A phenylalanine on a β-strand is the only aromatic residue at this site on the ATP synthase epsilon chain from Maricaulales. The binder facing it is an 81-residue minibinder that makes contact through two helices.

Target sequence: MTDKLHFSLVSPEKELFSGNVDSVTVPGSEGDFGVYPEHMPVMTTIRPGAISVMNDDAERRIYIIGGFADVTQEGLTILAEQAVELADLDPAKLAQDITNAEEDVRDADNDDKREAAEENLDTLRSMQSAMNA

Starting binder: NRKKKYRKLFFKKGYQIIERAINYVFDDDNEINRPERAYYYIQIKLLLEILKKKFGDDEEAKRLIKHYEKKLKRKAKKRKR

Predicted complex (target, then binder):
Amino acid sequence: MTDKLHFSLVSPEKELFSGNVDSVTVPGSEGDFGVYPEHMPVMTTIRPGAISVMNDDAERRIYIIGGFADVTQEGLTILAEQAVELADLDPAKLAQDITNAEEDVRDADNDDKREAAEENLDTLRSMQSAMNA
Amino acid sequence: NRKKKYRKLFFKKGYQIIERAINYVFDDDNEINRPERAYYYIQIKLLLEILKKKFGDDEEAKRLIKHYEKKLKRKAKKRKR
Repeated sequence: MTDKLHFSLVSPEKELFSGNVDSVTVPGSEGDFGVYPEHMPVMTTIRPGAISVMNDDAERRIYIIGGFADVTQEGLTILAEQAVELADLDPAKLAQDITNAEEDVRDADNDDKREAAEENLDTLRSMQSAMNA
Repeated sequence: NRKKKYRKLFFKKGYQIIERAINYVFDDDNEINRPERAYYYIQIKLLLEILKKKFGDDEEAKRLIKHYEKKLKRKAKKRKR
């Protein structure tokens, strides 16, 4: 047995991670939880938010949208509709995207467009908050 | 094509999770209580909905998703008889 957790993170666009790590903290549907080697089995949806991948005292944070986590004796698998490593985000571009999203909310000409624009704005602000934490 | 590779990997991981979860939840030898079974049933349905959303344009994937939806309903119905 090793002191490492096998972790795989896959989206339809790419495989973001496959390897052994110390732990992963996940924003599960019923609250944040940490996954360590030999964690009890669990399967749950993931709330939009950042996961924290810890390995050798280093942290990587990956923002997940539309995620599903599955923990077995073989390790942790996360399926994500969208996943973005926070370190890859450009703060200036994200700030501009937020400004544009705010304009989209103000300029929406029906309730469906406004709700969609508000969801996008909430996501972008959540990503910015996660990046700054 | 790298995008096709990762779409296939994503789908494969998804249905492997579903298959394992159905087998675990409805195996008579497993000691799983009624609230826990209901929880896993909901999680399996949620994962199936994720797959349906992402693979609505793939006929082979849609057939396999339907297969698991039918299997889930059949297994749940059998235990309530």

Every structure and outcome here is a computed prediction, not a laboratory measurement. Each candidate carries substitutions in the binder and is compared with the incumbent, the best design so far.

## Candidate 1: Tyr40

Tyr40→Asp replaces a second-helix ring that rests on target Met43. With it introduced, predicted affinity falls sharply. The aspartate makes no lasting contact, and binder Tyr39 loses its hydrogen bond to the Met43 backbone. A short, charged side chain is probably poor cover for methionine.

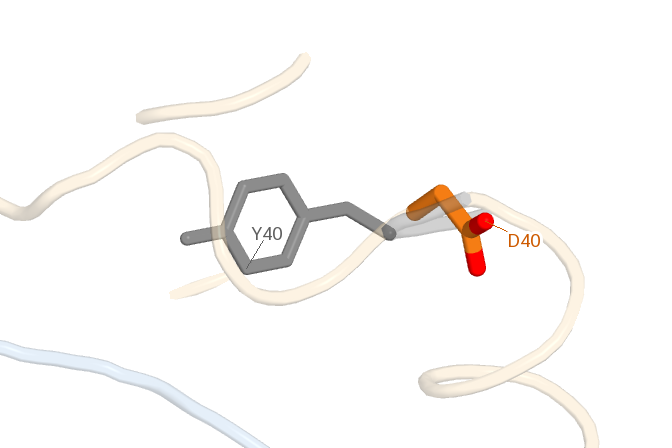
Tyr40→Asp, with no target residue near enough to draw; close-ups show old side chains in gray, new ones in orange and target residues in blue. In every panel, a dashed line is a polar contact in that particular model; the text follows the consensus of the predictions, so the two can differ.

## Candidate 2: Ile17 and Lys53

Ile17→Lys alters a first-helix contact with target Asp70 and Leu79, while Lys53→Ile removes a second-helix salt bridge to target Glu81. The predicted binding verdict is strongly unfavorable, and the binder cannot be placed reliably. Either a charge beside Leu79 or the missing salt bridge could be responsible.

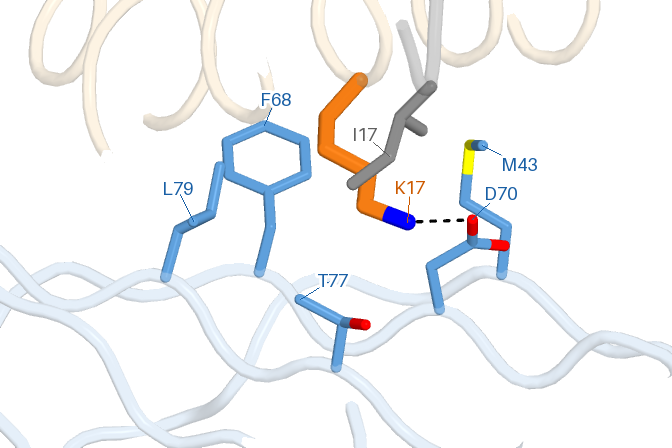
Ile17→Lys with target Met43, Phe68, Asp70, Thr77 and Leu79.

## Candidate 3: Lys3 and Leu47

Lys3→Val changes a residue that grazes target Pro12 and Glu13, and Leu47→Asp changes one lying against that aromatic residue, target Phe68. Computed against the incumbent, the pair is heavily negative for binding, with no dependable placement. A carboxylate against the ring is the likelier culprit, though neither substitution is tested alone.

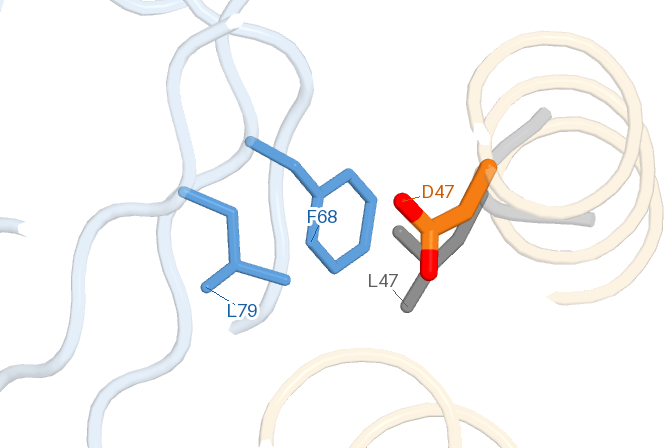
Leu47→Asp with target Phe68 and Leu79.

## Candidate 4: Tyr6

Tyr6→Gln replaces a first-helix ring lying along target Glu13, Lys14 and Glu15. Predicted affinity holds steady. Glutamine still touches Glu13 and Lys14 and hydrogen-bonds to the backbone of target Ser11 and Lys14, which may offset the lost ring. The incumbent stays.

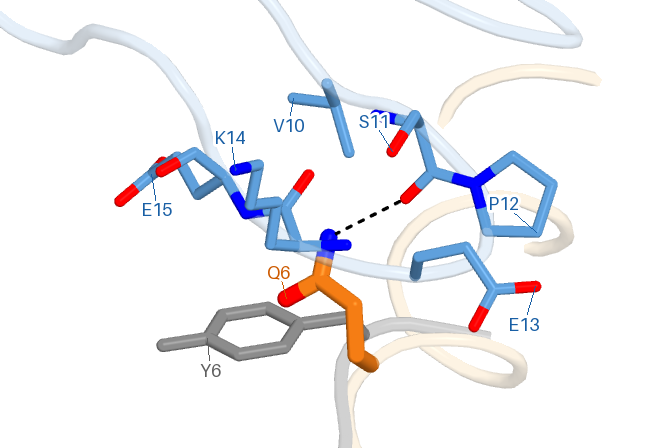
Tyr6→Gln with the target stretch from Val10 to Glu15.

## Candidate 5: Phe10 and Arg20

In the first helix, Phe10→Glu replaces a ring nestled among target Val10, Ser11, Pro12, Leu79 and Ala80. Arg20→Ile removes a salt bridge to target Asp70 and a contact with Thr72. The modelled verdict is very unfavorable, and no trustworthy arrangement emerges. Burying a charge in a largely nonpolar patch and breaking an ion pair could both contribute.

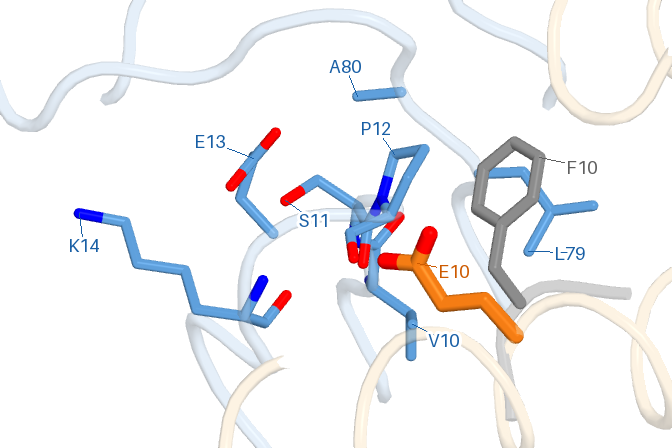
Phe10→Glu, overlaid on the incumbent's pose, with target residues including Val10, Pro12, Leu79 and Ala80.

## Candidate 6: Tyr6

Tyr6→Arg revisits the ring beside target Glu13, Lys14 and Glu15. The computed outcome is negative for binding. Arginine keeps those neighbors and hydrogen-bonds to the Glu13 backbone, but forms no salt bridge. Elsewhere, binder Arg7 loses its backbone hydrogen bond to target Pro12, and binder Lys13 leaves target Leu79. The long, charged side chain may nudge the helix out of position.

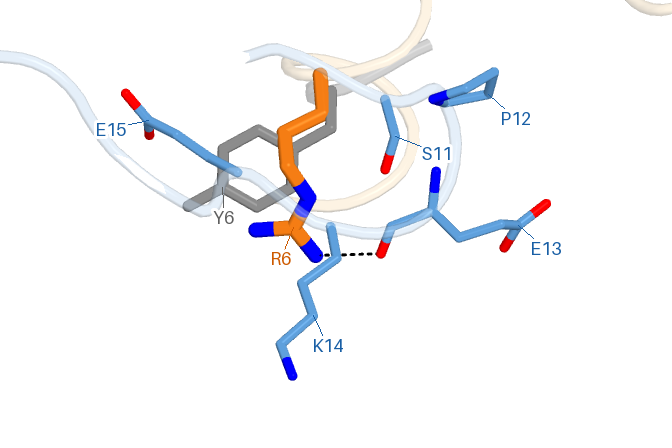
Tyr6→Arg with target Ser11 through Glu15.

## Candidate 7: Phe10 and Arg20

Phe10→Leu puts a smaller hydrophobe in the patch around target Val10 and Leu79, while Arg20→Thr gives up the salt bridge to target Asp70. Predicted affinity drops steeply, and the binder's position becomes uncertain. Keeping position 10 nonpolar is apparently not enough in this pairing, but the two effects cannot be separated.

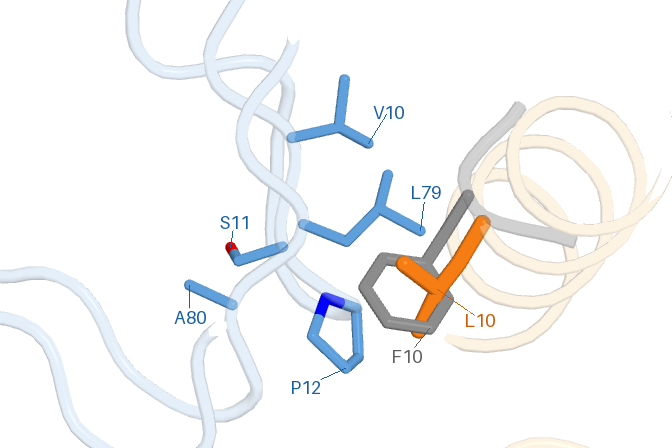
Phe10→Leu with target Val10, Ser11, Pro12, Leu79 and Ala80.

## Candidate 8: Tyr39

Tyr39→Glu replaces a second-helix residue that hydrogen-bonds to the backbone of target Met43. The predicted verdict is neutral, so the incumbent remains. The bond disappears and the glutamate sits near the like charge of target Glu30. Solvent exposure may soften both costs.

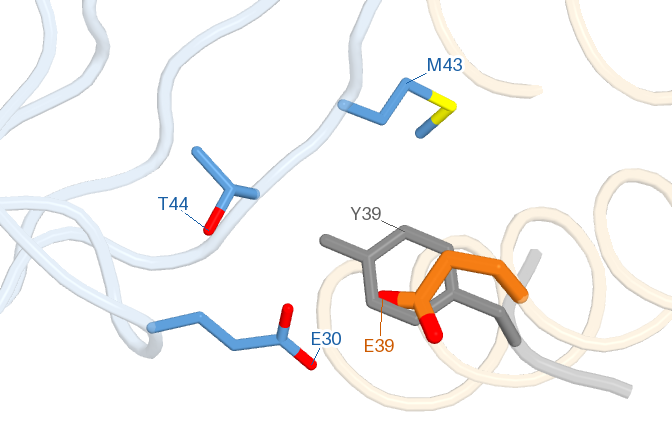
Tyr39→Glu with target Glu30, Met43 and Thr44.

## Candidate 9: Leu47

Leu47→Phe enlarges the side chain resting on target Phe68. Computed against the incumbent, it is strongly negative for binding. The new ring reaches both Phe68 and target Leu79, but binder Ile50 leaves Phe68, and binder Tyr39 and Gln43 lose their hold on target Met43. The extra bulk probably shifts the second helix, so an added contact need not mean a better fit.

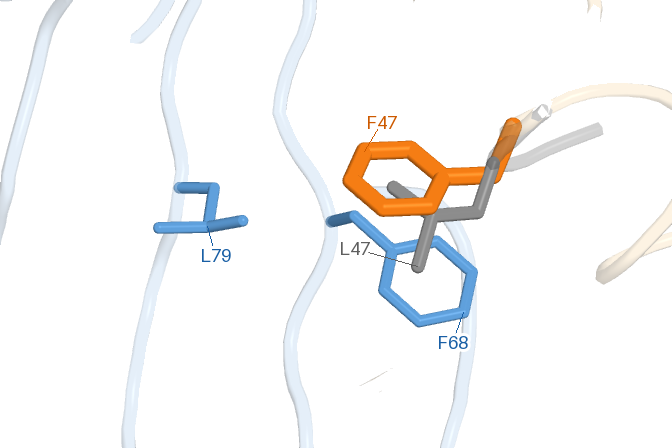
Leu47→Phe with target Phe68 and Leu79.

## Candidate 10: Lys3 and Leu46

Lys3→Asn changes the residue brushing target Pro12 and Glu13, and Leu46→Phe enlarges a second-helix contact with target Thr45. Expected affinity is essentially unchanged, and neither is kept. Both new residues retain the old neighbors, suggesting that these positions have room to spare.

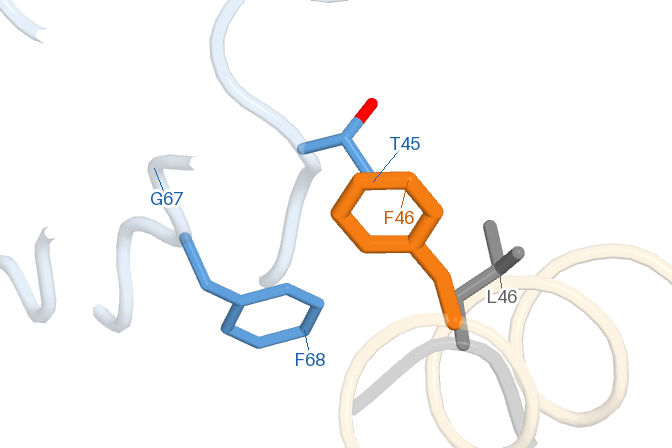
Leu46→Phe with target Thr45, Gly67 and Phe68.

## Candidate 11: Phe10

Phe10→Val, on its own, shrinks the side chain that spans from target Val10, Ser11 and Pro12 to Leu79 and Ala80. The predicted verdict is unfavorable. Valine keeps the first group but falls short of Leu79 and Ala80. The ring's value likely lies in bridging both stretches of the target.

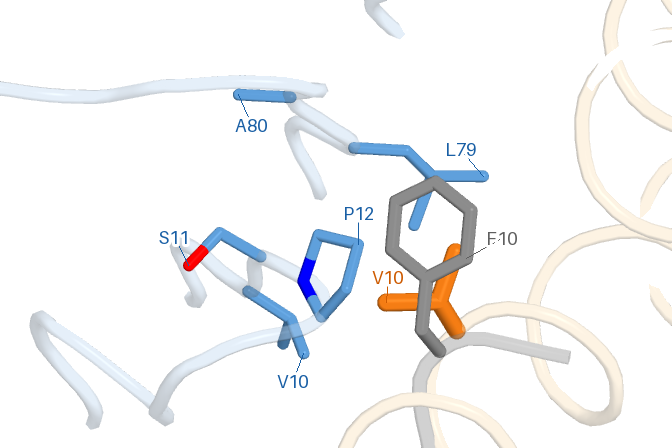
Phe10→Val with target Val10, Ser11, Pro12, Leu79 and Ala80.

## Candidate 12: Lys54

Lys54→Gln neutralizes a second-helix residue that touches target Glu81 without forming a salt bridge. The computed outcome is positive for binding, and this candidate becomes the incumbent. Glutamine stays against Glu81 and also meets target Pro12. With binder Lys53 already pairing with the acid, a neutral amide may suit the space beside proline better.

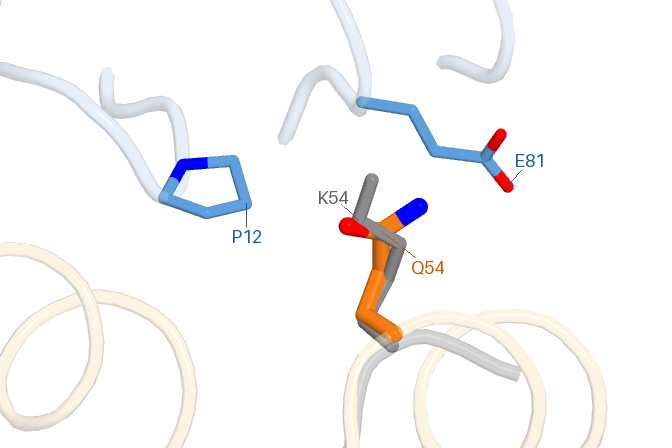
Lys54→Gln with target Pro12 and Glu81.

## Candidate 13: Tyr6 and Lys53

Tyr6→Ala trims the ring along target Glu13, Lys14 and Glu15, while Lys53→Arg changes the salt-bridge partner of target Glu81. With both introduced, predicted affinity rises, and they join Gln54 in a new incumbent. Alanine touches only Lys14, arginine preserves the salt bridge, and binder Gln54 gains a hydrogen bond to Glu81. Better pairing around Glu81 or less crowding at position 6 could explain the gain; neither substitution can claim it alone.

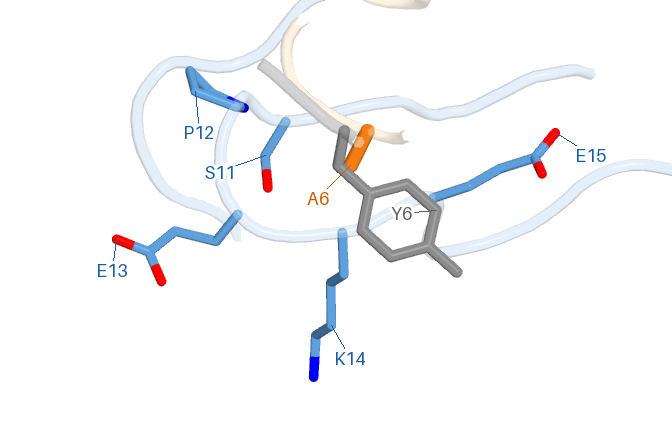
Tyr6→Ala with target Ser11 through Glu15.

## Candidate 14: Ala21 and Leu46

Ala21→Gly removes a first-helix methyl group touching target Met43, and Leu46→Lys puts a charge at the contact with target Thr45. The modelled verdict is neutral, and the incumbent stands. Glycine hardly reaches Met43, though binder Ile17 now does, perhaps compensating. Lysine still lies against Thr45, presumably through its hydrocarbon stem.

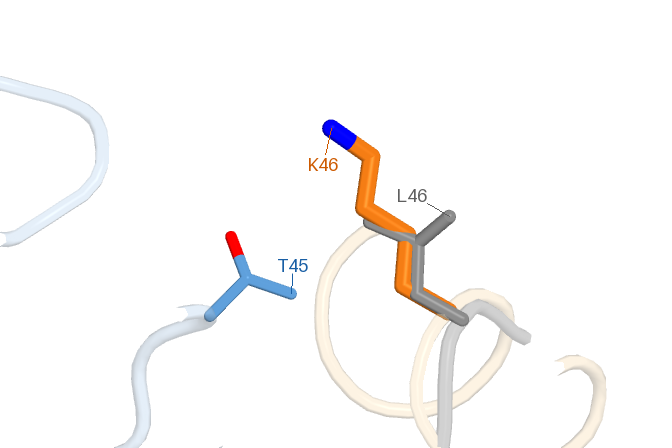
Leu46→Lys with target Thr45.

## Candidate 15: Asp29

Asp29→Lys reverses the charge of a loop residue with no persistent target contact. The computed outcome is flat for binding, so it is not adopted. Lysine also stays clear of the target, probably too distant for its charge to matter.

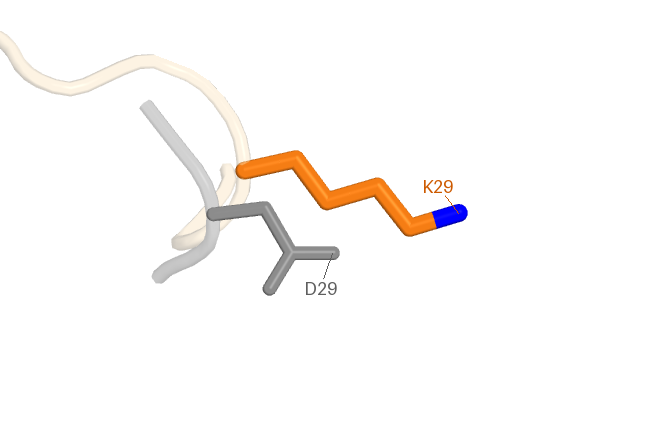
Asp29→Lys, with no target residue near enough to draw.

## Candidate 16: Val25 and Gln43

Val25→Ile changes a first-helix residue away from the interface. Gln43→Asn shortens a second-helix side chain that touches target Phe68 and hydrogen-bonds to the backbone of target Thr45. Predicted affinity stays level, and neither is retained. Isoleucine remains out of contact. Asparagine loses the hydrogen bond but touches target Met43 and Phe68, and binder Ile50 regains Phe68, possibly an even trade.

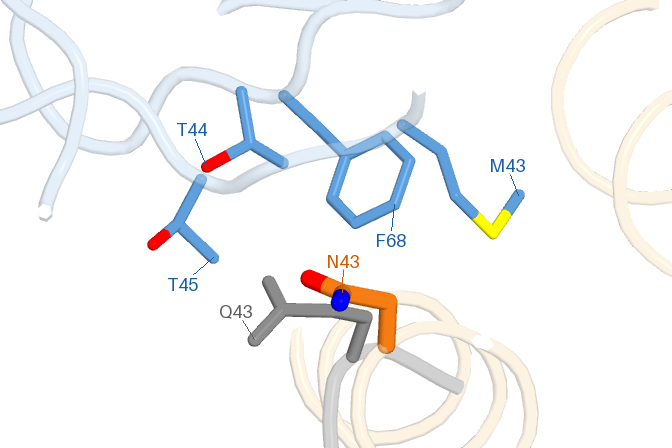
Gln43→Asn with target Met43, Thr44, Thr45 and Phe68.

## What the target wants

The best design overall is candidate 13, carrying Tyr6→Ala, Lys53→Arg and Lys54→Gln. It is predicted to bind far better than the starting design, with a confidently modelled interface.

Final binder: NRKKKARKLFFKKGYQIIERAINYVFDDDNEINRPERAYYYIQIKLLLEILKRQFGDDEEAKRLIKHYEKKLKRKAKKRKR

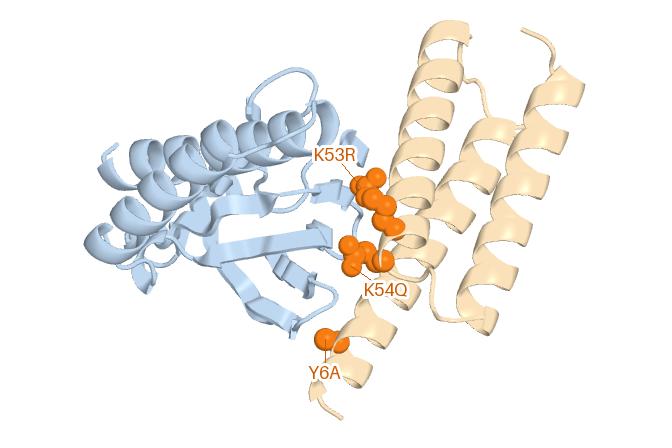
The final complex, with the target in pale blue, the binder in pale orange and side chains that differ from the start as orange spheres.

The predictions favor well-fitted hydrophobic contacts: binder Phe10 spanning target Val10, Pro12, Leu79 and Ala80, binder Leu47 against target Phe68, and binder Tyr40 over target Met43. Around target Glu81, they favor a positive residue at binder position 53 beside a neutral glutamine at 54. Binder Ile17 and Arg20, next to target Asp70, look worth keeping, although the evidence comes only from paired substitutions.

Binder position 6 accepts glutamine or, alongside Arg53, alanine, and positions 3, 21, 25, 29, 39, 43 and 46 tolerate at least some change. The predictions argue against arginine at 6, a smaller side chain at 10, an aromatic ring at 47, and charges in place of the nonpolar contacts at 10, 17, 40 and 47.